Side-chain replacements in a helical minibinder against a STAS/SEC14 domain-containing protein

A surface that mixes exposed hydrocarbon with charged groups and bare backbone poses a difficult chemical problem. A binder must shield the nonpolar parts from water while compensating any polar group it buries. The site considered here, on a STAS/SEC14 domain-containing protein from Alloalcanivorax, is such a surface, formed from helices and their adjoining loops. All the structures and binding effects described, however plausible, are computed and have not been measured.

The target sequence is MIELMGIPDDRVVGVRIDGHVDKAAFDQIIAEIEARSAHHEKLRIYAEIHSLGGMSLETLLADFKFAVKNWRRFDREAIVSDRRWLQGIAPVVDKLFPGIEVKAFALDDADAARAWVQEP

The 93-residue starting binder is MLSEEEIERKIRRFERDMRLIKLFMAAYYEYVALPVIKEFVENEAKKSGGKMSEEEIREKKKRLGEEFKELLEKEFEEFKKEAEEELLREIRQ

Structure prediction before any mutation:
């Protein structure tokens, strides 16, 4: 499942992922990002990923398409997960795209991730 | 009317952006898509109650990975075409 998480900073879109990510739920997250983009020049993402074992190729492709079209909308992304492969992508994205900071955190460090993504 | 310098800067930005996105596509495939496909196929195998052999599991992962790589490449080419058309519109004004 993928669902919005409440973060007390309106710039920050918080999401929690645990298990299957269906397309309809993914689209609701995208709609929230679009709505918040009207009020902020830059958004941030806080993604807490407990497991990611069920996603259709359609949803995975939609994620790629969104990232490619929208990377300039974001200046920080926190990836919070104990999945080693998700921790591996963060440094790569951080070095590829100027203007966005991407950091990986273990699930035990979620409080530090939330503090970092909400910095000024 | 854009100067030659402004046009050249727009072209260089377009070319740089396409290179960055192509590198991102490769990283996305390796670090996101393949692990997601692996977990999907392994969950199917568990739900089958042992009816999928190790070879069937390996072959399905390979097939889905190759199919998704083709989908990514197609999407990148469509995005590049759209971005190129937008660049041409900006230059022509």
């Amino acid at each position: 499942m993928i669902e919005l998480m409440g973060i007390p900073d309106d710039r920050v879109v918080g999401v929690r992922i645990d298990g299957h990510v269906d397309k309809a739920a993914f689209d609701q997250i995208i709609a929230e990002i679009e709505a918040r983009s009207a009020h902020h020049e830059k958004l941030r993402i806080y993604a807490e990923i407990h497991s990611l074992g069920g996603m259709s190729l359609e949803t995975l492709l939609a994620d790629f398409k969104f990232a490619v079209k929208n990377w300039r909308r974001f200046d920080r992304e926190a990836i919070v997960s104990d999945r080693r492969w998700l921790q591996g992508i963060a440094p790569v994205v951080d070095k590829l795209f100027p203007g966005i900071e991407v950091k990986a955190f273990a699930l035990d460090d979620a409080d530090a991730a939330r503090a970092w993504v909400q910095e000024p | 009317m854009l100067s030659e310098e402004e046009i050249e800067r727009k072209i260089r930005r377009f070319e740089r952006d396409m290179r960055l996105i192509k590198l991102f596509m490769a990283a996305y495939y390796e670090y996101v898509a393949l692990p997601v496909i692996k977990e999907f196929v392994e969950n199917e195998a568990k739900k089958s109650g042992g009816k999928m052999s190790e070879e069937e599991i390996r072959e399905k992962k390979k097939r889905l990975g190759e199919e998704f790589k083709e989908l990514l490449e197609k999407e990148f080419e469509e995005f590049k075409k759209e971005a190129e058309e937008e660049l041409l519109r900006e230059i022509r004004q």

The binder's first helix runs along the site. Its Phe24 and Tyr28 lie among the target's Leu60, Phe64 and Val68, while its Asp17 and Glu39 pair with the target's Arg72 and Arg83. The second helix adds contacts with the target's Leu57, Leu61, Phe64 and Lys65. Each variant carries one replacement in the binder and is compared with the reference, the best design up to that point, which is initially the starting binder.

L72M, in the second helix, is predicted to be harmless but brings no gain. Methionine rests against the target's Phe64 as leucine does, which suggests that either nonpolar chain can cover this ring. The reference keeps leucine.

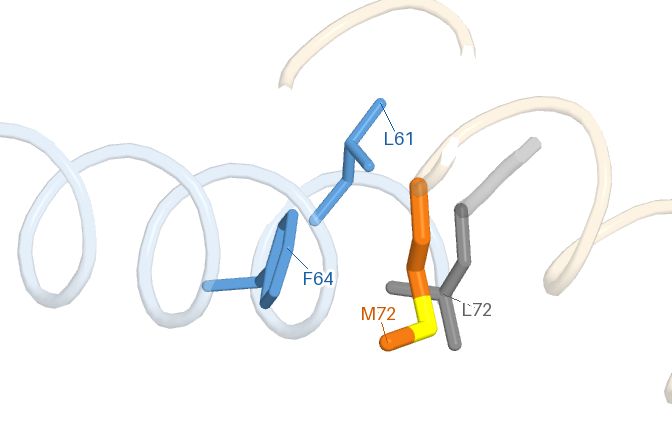
L72M beside target Leu61 and Phe64, with the old side chain in gray, the new one in orange and target residues in blue. Here and below, any dashes link polar atoms that lie close in one sampled model; a bond that most other predictions lack is treated as absent in the text.

F68S, in the same helix, is predicted to weaken binding. The phenyl ring spans the target's Leu57, Leu60 and Leu61, whereas serine only grazes Leu57 and Leu60. A small hydroxyl side chain probably leaves this leucine cluster poorly covered, and it is not adopted.

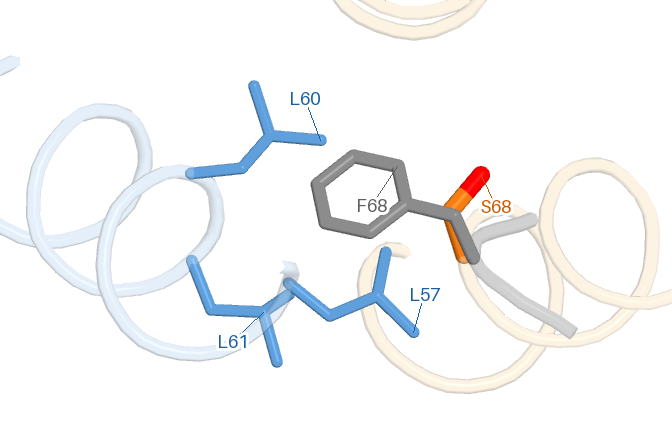
F68S with target Leu57, Leu60 and Leu61.

E39Y, in the first helix, gives a poorer predicted binder and is set aside. Glutamate forms a salt bridge with the target's Arg83 and a hydrogen bond to the backbone of its Gly53. Tyrosine merely brushes Gly53, and the binder's Asn43 also loses its bond to that backbone. The ring seems to offer little in exchange for these polar contacts.

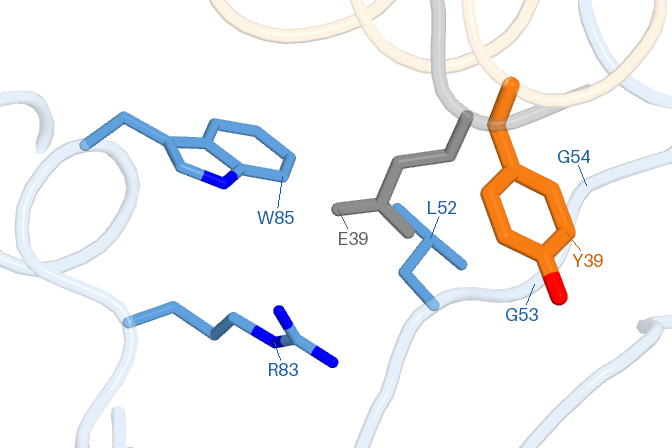
E39Y with target Leu52, Gly53, Gly54, Arg83 and Trp85.

E39P is also computed to be unfavorable, so glutamate stays. The same polar contacts disappear, and proline makes only glancing contact with the target's Leu52 and Gly54. Lacking an amide hydrogen, proline may also disturb the binder's helix.

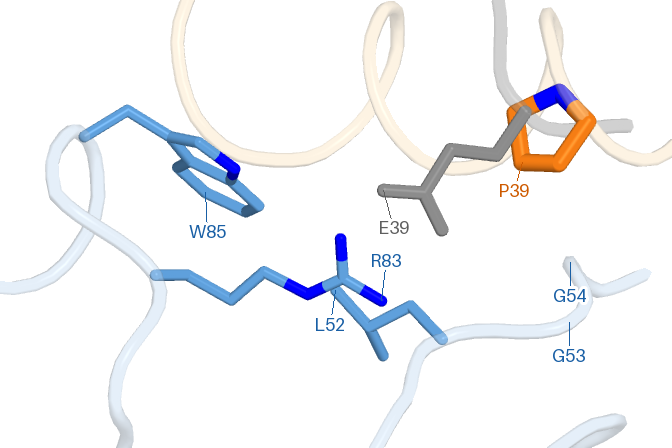
E39P with target Leu52, Gly53, Gly54, Arg83 and Trp85.

With D17N, earlier in the first helix, the design is less likely to bind, by the model. Aspartate forms a salt bridge with the target's Arg72, which the neutral amide scarcely contacts. The charge may matter here because the binder's own Arg13 and Arg16 lie near that arginine in the reference. Aspartate is retained.

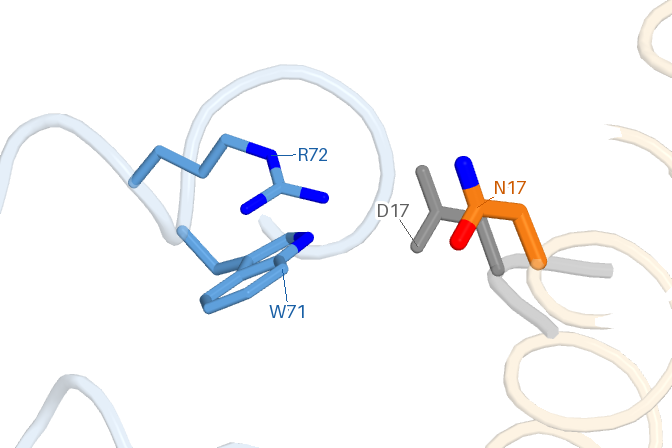
D17N with target Trp71 and Arg72.

E82N, in the second helix, is predicted to be harmful and is discarded. Glutamate only skirts the target's Lys69, and asparagine has no persistent contact with the target. So marginal a change in contacts does not explain the result.

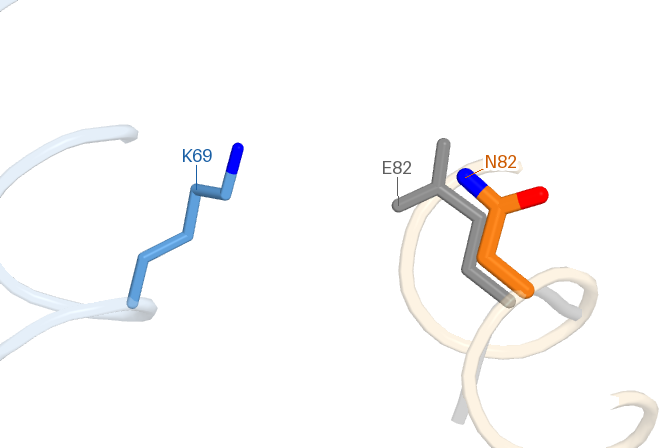
E82N with target Lys69.

L72R is computed to be strongly unfavorable. Arginine still reaches the target's Phe64, but the binder's Phe24, Val32 and Ile37 lose contacts with the target's Val93, Trp85 and Leu57, respectively. Since methionine is tolerated, the likely cost is that of bringing a charge into a nonpolar environment. Leucine remains.

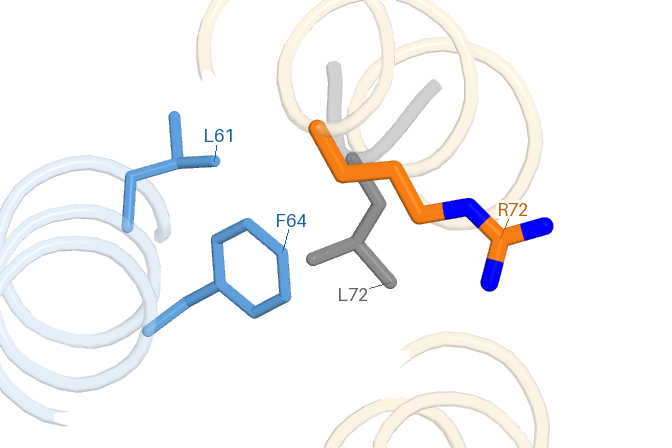
L72R with target Leu61 and Phe64.

Y28E, midway along the first helix, yields a much poorer predicted binder and is rejected. Tyrosine lies against the target's Leu60, Asp63 and Phe64, and hydrogen-bonds to both Asp63 and the Leu60 backbone. Glutamate keeps the Phe64 contact but loses those bonds and places a negative charge beside Asp63. Repulsion probably compounds the loss of the ring.

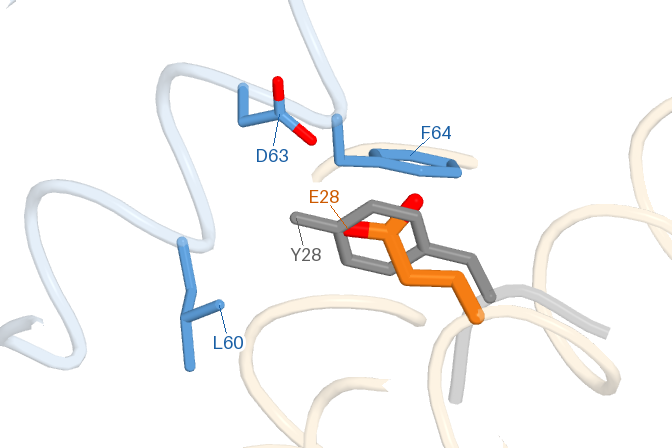
Y28E with target Leu60, Asp63 and Phe64.

E75S, in the second helix, leaves predicted binding about the same. Glutamate leans on the target's Phe64 and Lys65 and forms a salt bridge with the lysine, while serine hardly reaches either. This ion pair appears dispensable, perhaps because water solvates the separated charges well. The reference is unchanged.

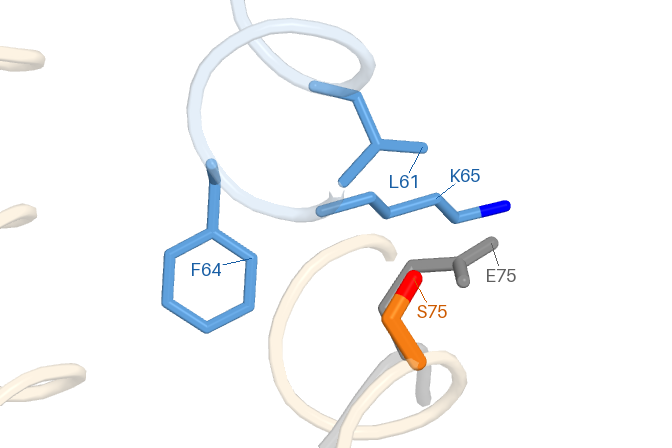
E75S with target Leu61, Phe64 and Lys65.

F40T, in the first helix, is predicted to strengthen binding. Phenylalanine makes only slight contact with the target's Gly53, whereas threonine fits against Gly54 and hydrogen-bonds to the backbone of Met55. Elsewhere, the binder's Asn43 settles against Gly53, and its Glu67 and Leu71 reach the target's Leu57. Glycine leaves a loop's main chain accessible, which plausibly favors a short hydroxyl side chain over a bulky ring. This variant becomes the reference, and Thr40 is carried forward.

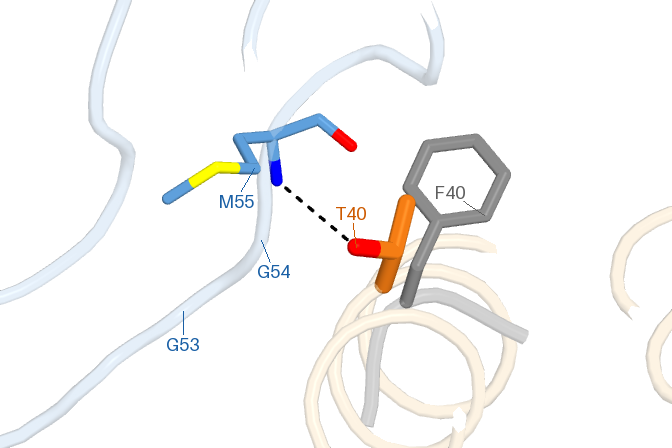
F40T with target Gly53, Gly54 and Met55.

Y28R is predicted to weaken binding relative to the new reference. Arginine forms a salt bridge with the target's Asp63 and contacts Phe64 and Ala67, but gives up tyrosine's interactions with Leu60. The binder's Leu20 and Leu23 also leave the target's Leu96. A complementary charge apparently cannot replace the combined ring and hydroxyl, so tyrosine is kept.

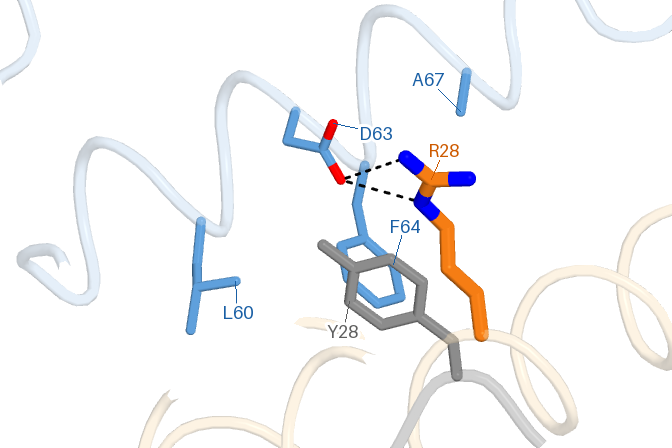
Y28R with target Leu60, Asp63, Phe64 and Ala67.

F79K, in the second helix, is computed to be neutral and is not taken up. Phenylalanine contacts the target's Val68 and Lys69 in the starting complex, while lysine finds no lasting partner. The ring therefore seems to contribute little.

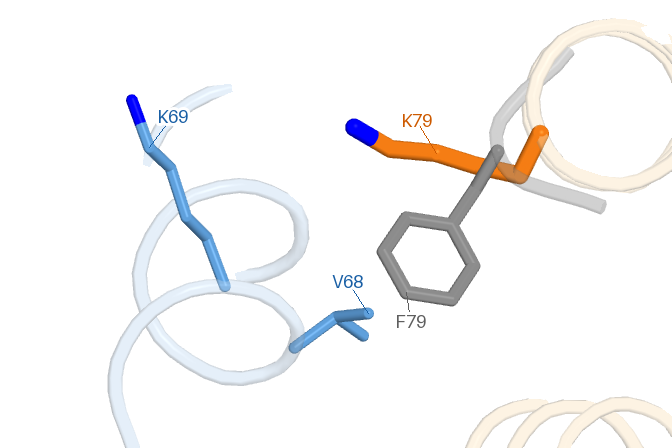
F79K with target Val68 and Lys69.

E39M is predicted to be harmless, though without benefit, and glutamate stays. The salt bridge with the target's Arg83 gives way to nonpolar contacts with its Leu52 and Trp85. These may offset the lost ion pair, as the slight contacts of tyrosine and proline apparently do not, although those variants lack Thr40 and the comparison is imperfect.

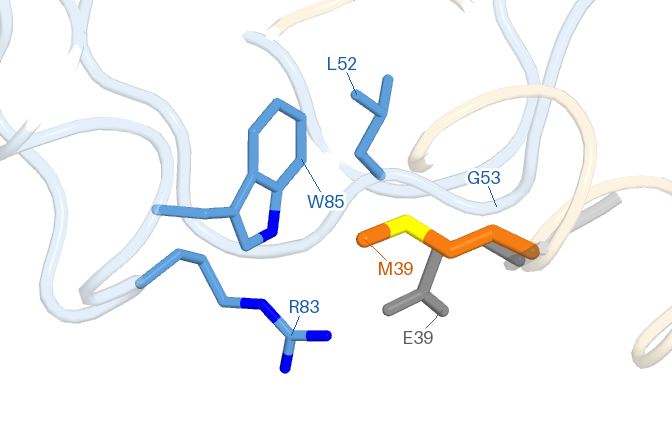
E39M with target Leu52, Gly53, Arg83 and Trp85.

With F79W, the design is about as likely to bind as the reference, by the model, and does not displace it. Like lysine, tryptophan fails to hold phenylalanine's contacts with the target's Val68 and Lys69. That such different side chains are tolerated suggests a peripheral position.

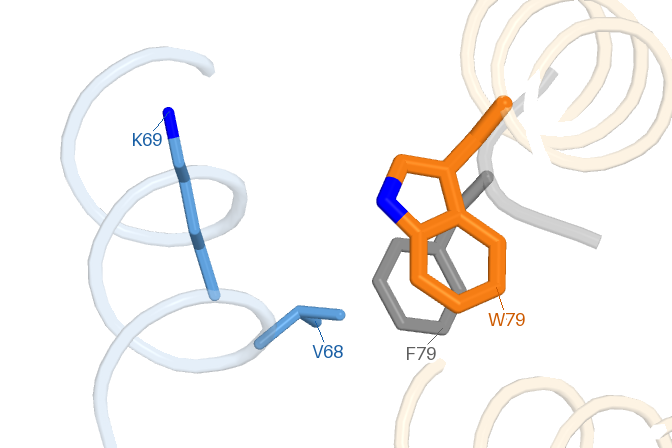
F79W with target Val68 and Lys69.

Y28L is predicted to be severely harmful and is dropped. The binder can no longer be placed reliably on the target, so no new contacts can be described. Leucine lacks both the aromatic face that meets the target's Phe64 and the hydroxyl that bonds to Asp63 and the Leu60 backbone. With the glutamate and arginine variants, this suggests that neither charge nor hydrophobicity alone suffices here.

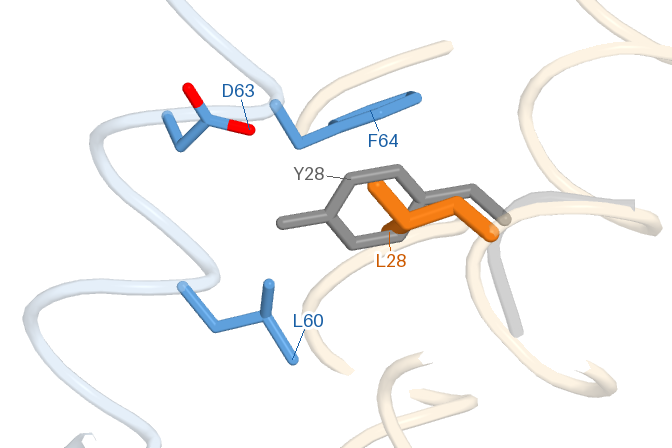
Y28L with target Leu60, Asp63 and Phe64.

V36F, in the first helix, is computed to be unfavorable. Valine sits among the target's Leu52, Met55, Leu60 and Trp85, and phenylalanine keeps these partners while adding Gly54. However, the binder's Thr40 loses its contact with Gly54, and its Tyr28 no longer rests against the target's Leu60. The larger side chain probably crowds its neighbors out of place, and valine is retained.

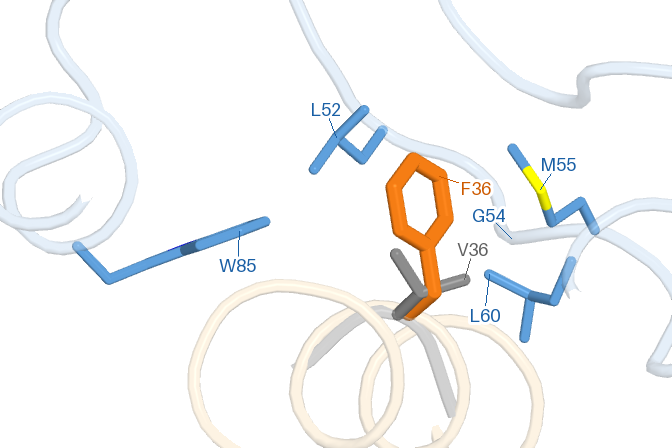
V36F with target Leu52, Gly54, Met55, Leu60 and Trp85.

I21Y, in the first helix, gives a better predicted binder. Isoleucine contacts the target's Val68, and tyrosine extends the coverage to Phe64. The binder's Tyr31 also gains the target's Val92, and its Ala33 and Ile37 gain Leu60. Broader nonpolar burial is the likely benefit. The salt bridge from the binder's Asp17 to the target's Arg72 is lost, as is the close approach of the binder's like-charged Arg13, so that bridge is not required in every setting. This variant, carrying Tyr21 and Thr40, becomes the reference.

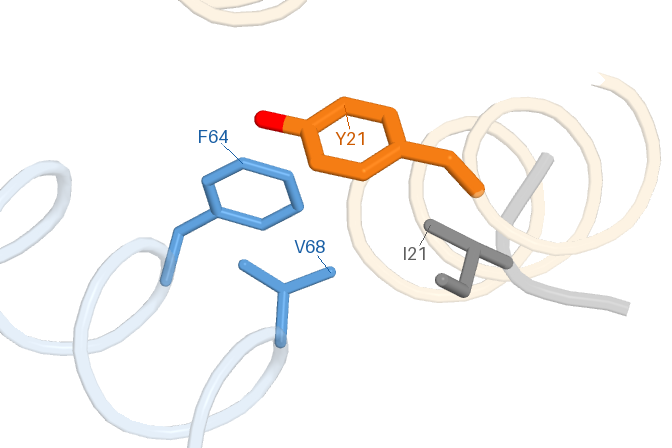
I21Y with target Phe64 and Val68.

M25L, one turn further along, has no appreciable effect on predicted binding. Both side chains lie against the target's Phe64 and, being similar in size and polarity, seem interchangeable. The reference keeps methionine.

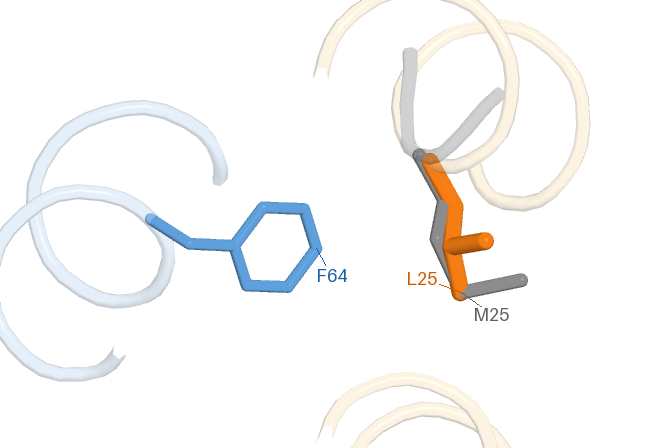
M25L with target Phe64.

E67Q, in the second helix, is likewise computed to be neutral and is not adopted. Glutamate and glutamine each only graze the target's Leu57, so the charge appears to have little role at this position.

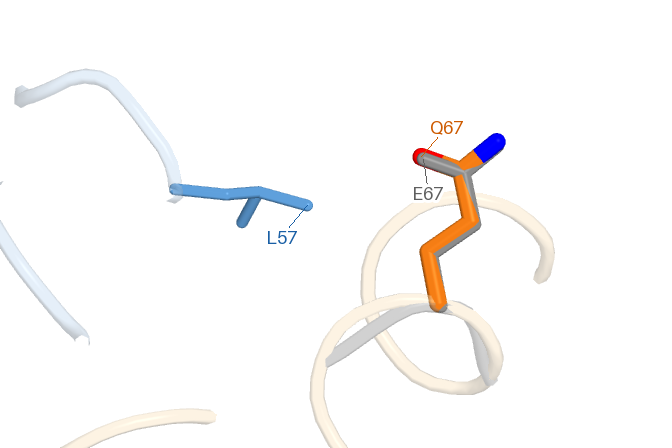
E67Q with target Leu57.

The best design overall combines F40T and I21Y. It is a far better predicted binder than the starting design, and its interface is modelled with confidence.

The final sequence is MLSEEEIERKIRRFERDMRLYKLFMAAYYEYVALPVIKETVENEAKKSGGKMSEEEIREKKKRLGEEFKELLEKEFEEFKKEAEEELLREIRQ

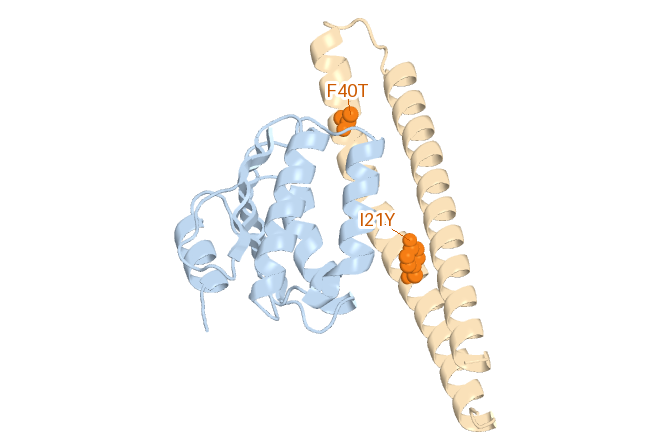
The whole final complex, with the target in pale blue, the binder in pale orange and the side chains changed by I21Y and F40T as orange spheres.

The predictions favor a broad nonpolar cover over the target's helical face, with hydrogen bonds placed where its polar groups are accessible. The binder's Tyr28 appears central, setting a ring against the target's Leu60 and Phe64 and a hydroxyl near Asp63 and the backbone. Around the target's Phe64, the binder does best with tyrosine rather than isoleucine at position 21, and accepts leucine or methionine at 25 and 72. The target's Leu57, Leu60 and Leu61 suit a large hydrophobic residue such as the binder's Phe68. The binder's Phe24 also lies in this nonpolar interface, though it is untested. Near the target's glycine-containing loop, smaller side chains are preferred, with valine at binder position 36 and a backbone-bonding threonine at 40. Position 39 accepts glutamate or methionine, each of which finds partners there.

The predictions argue against glutamate, arginine or leucine at binder position 28, arginine at 72, serine at 68, added bulk at 36, and tyrosine or proline at 39. Charges at the rim need individual judgment. Binder positions 67, 75 and 79 tolerate the replacements tried, but Asp17 and Glu82 are better kept, since neutralizing either in the starting design weakens predicted binding.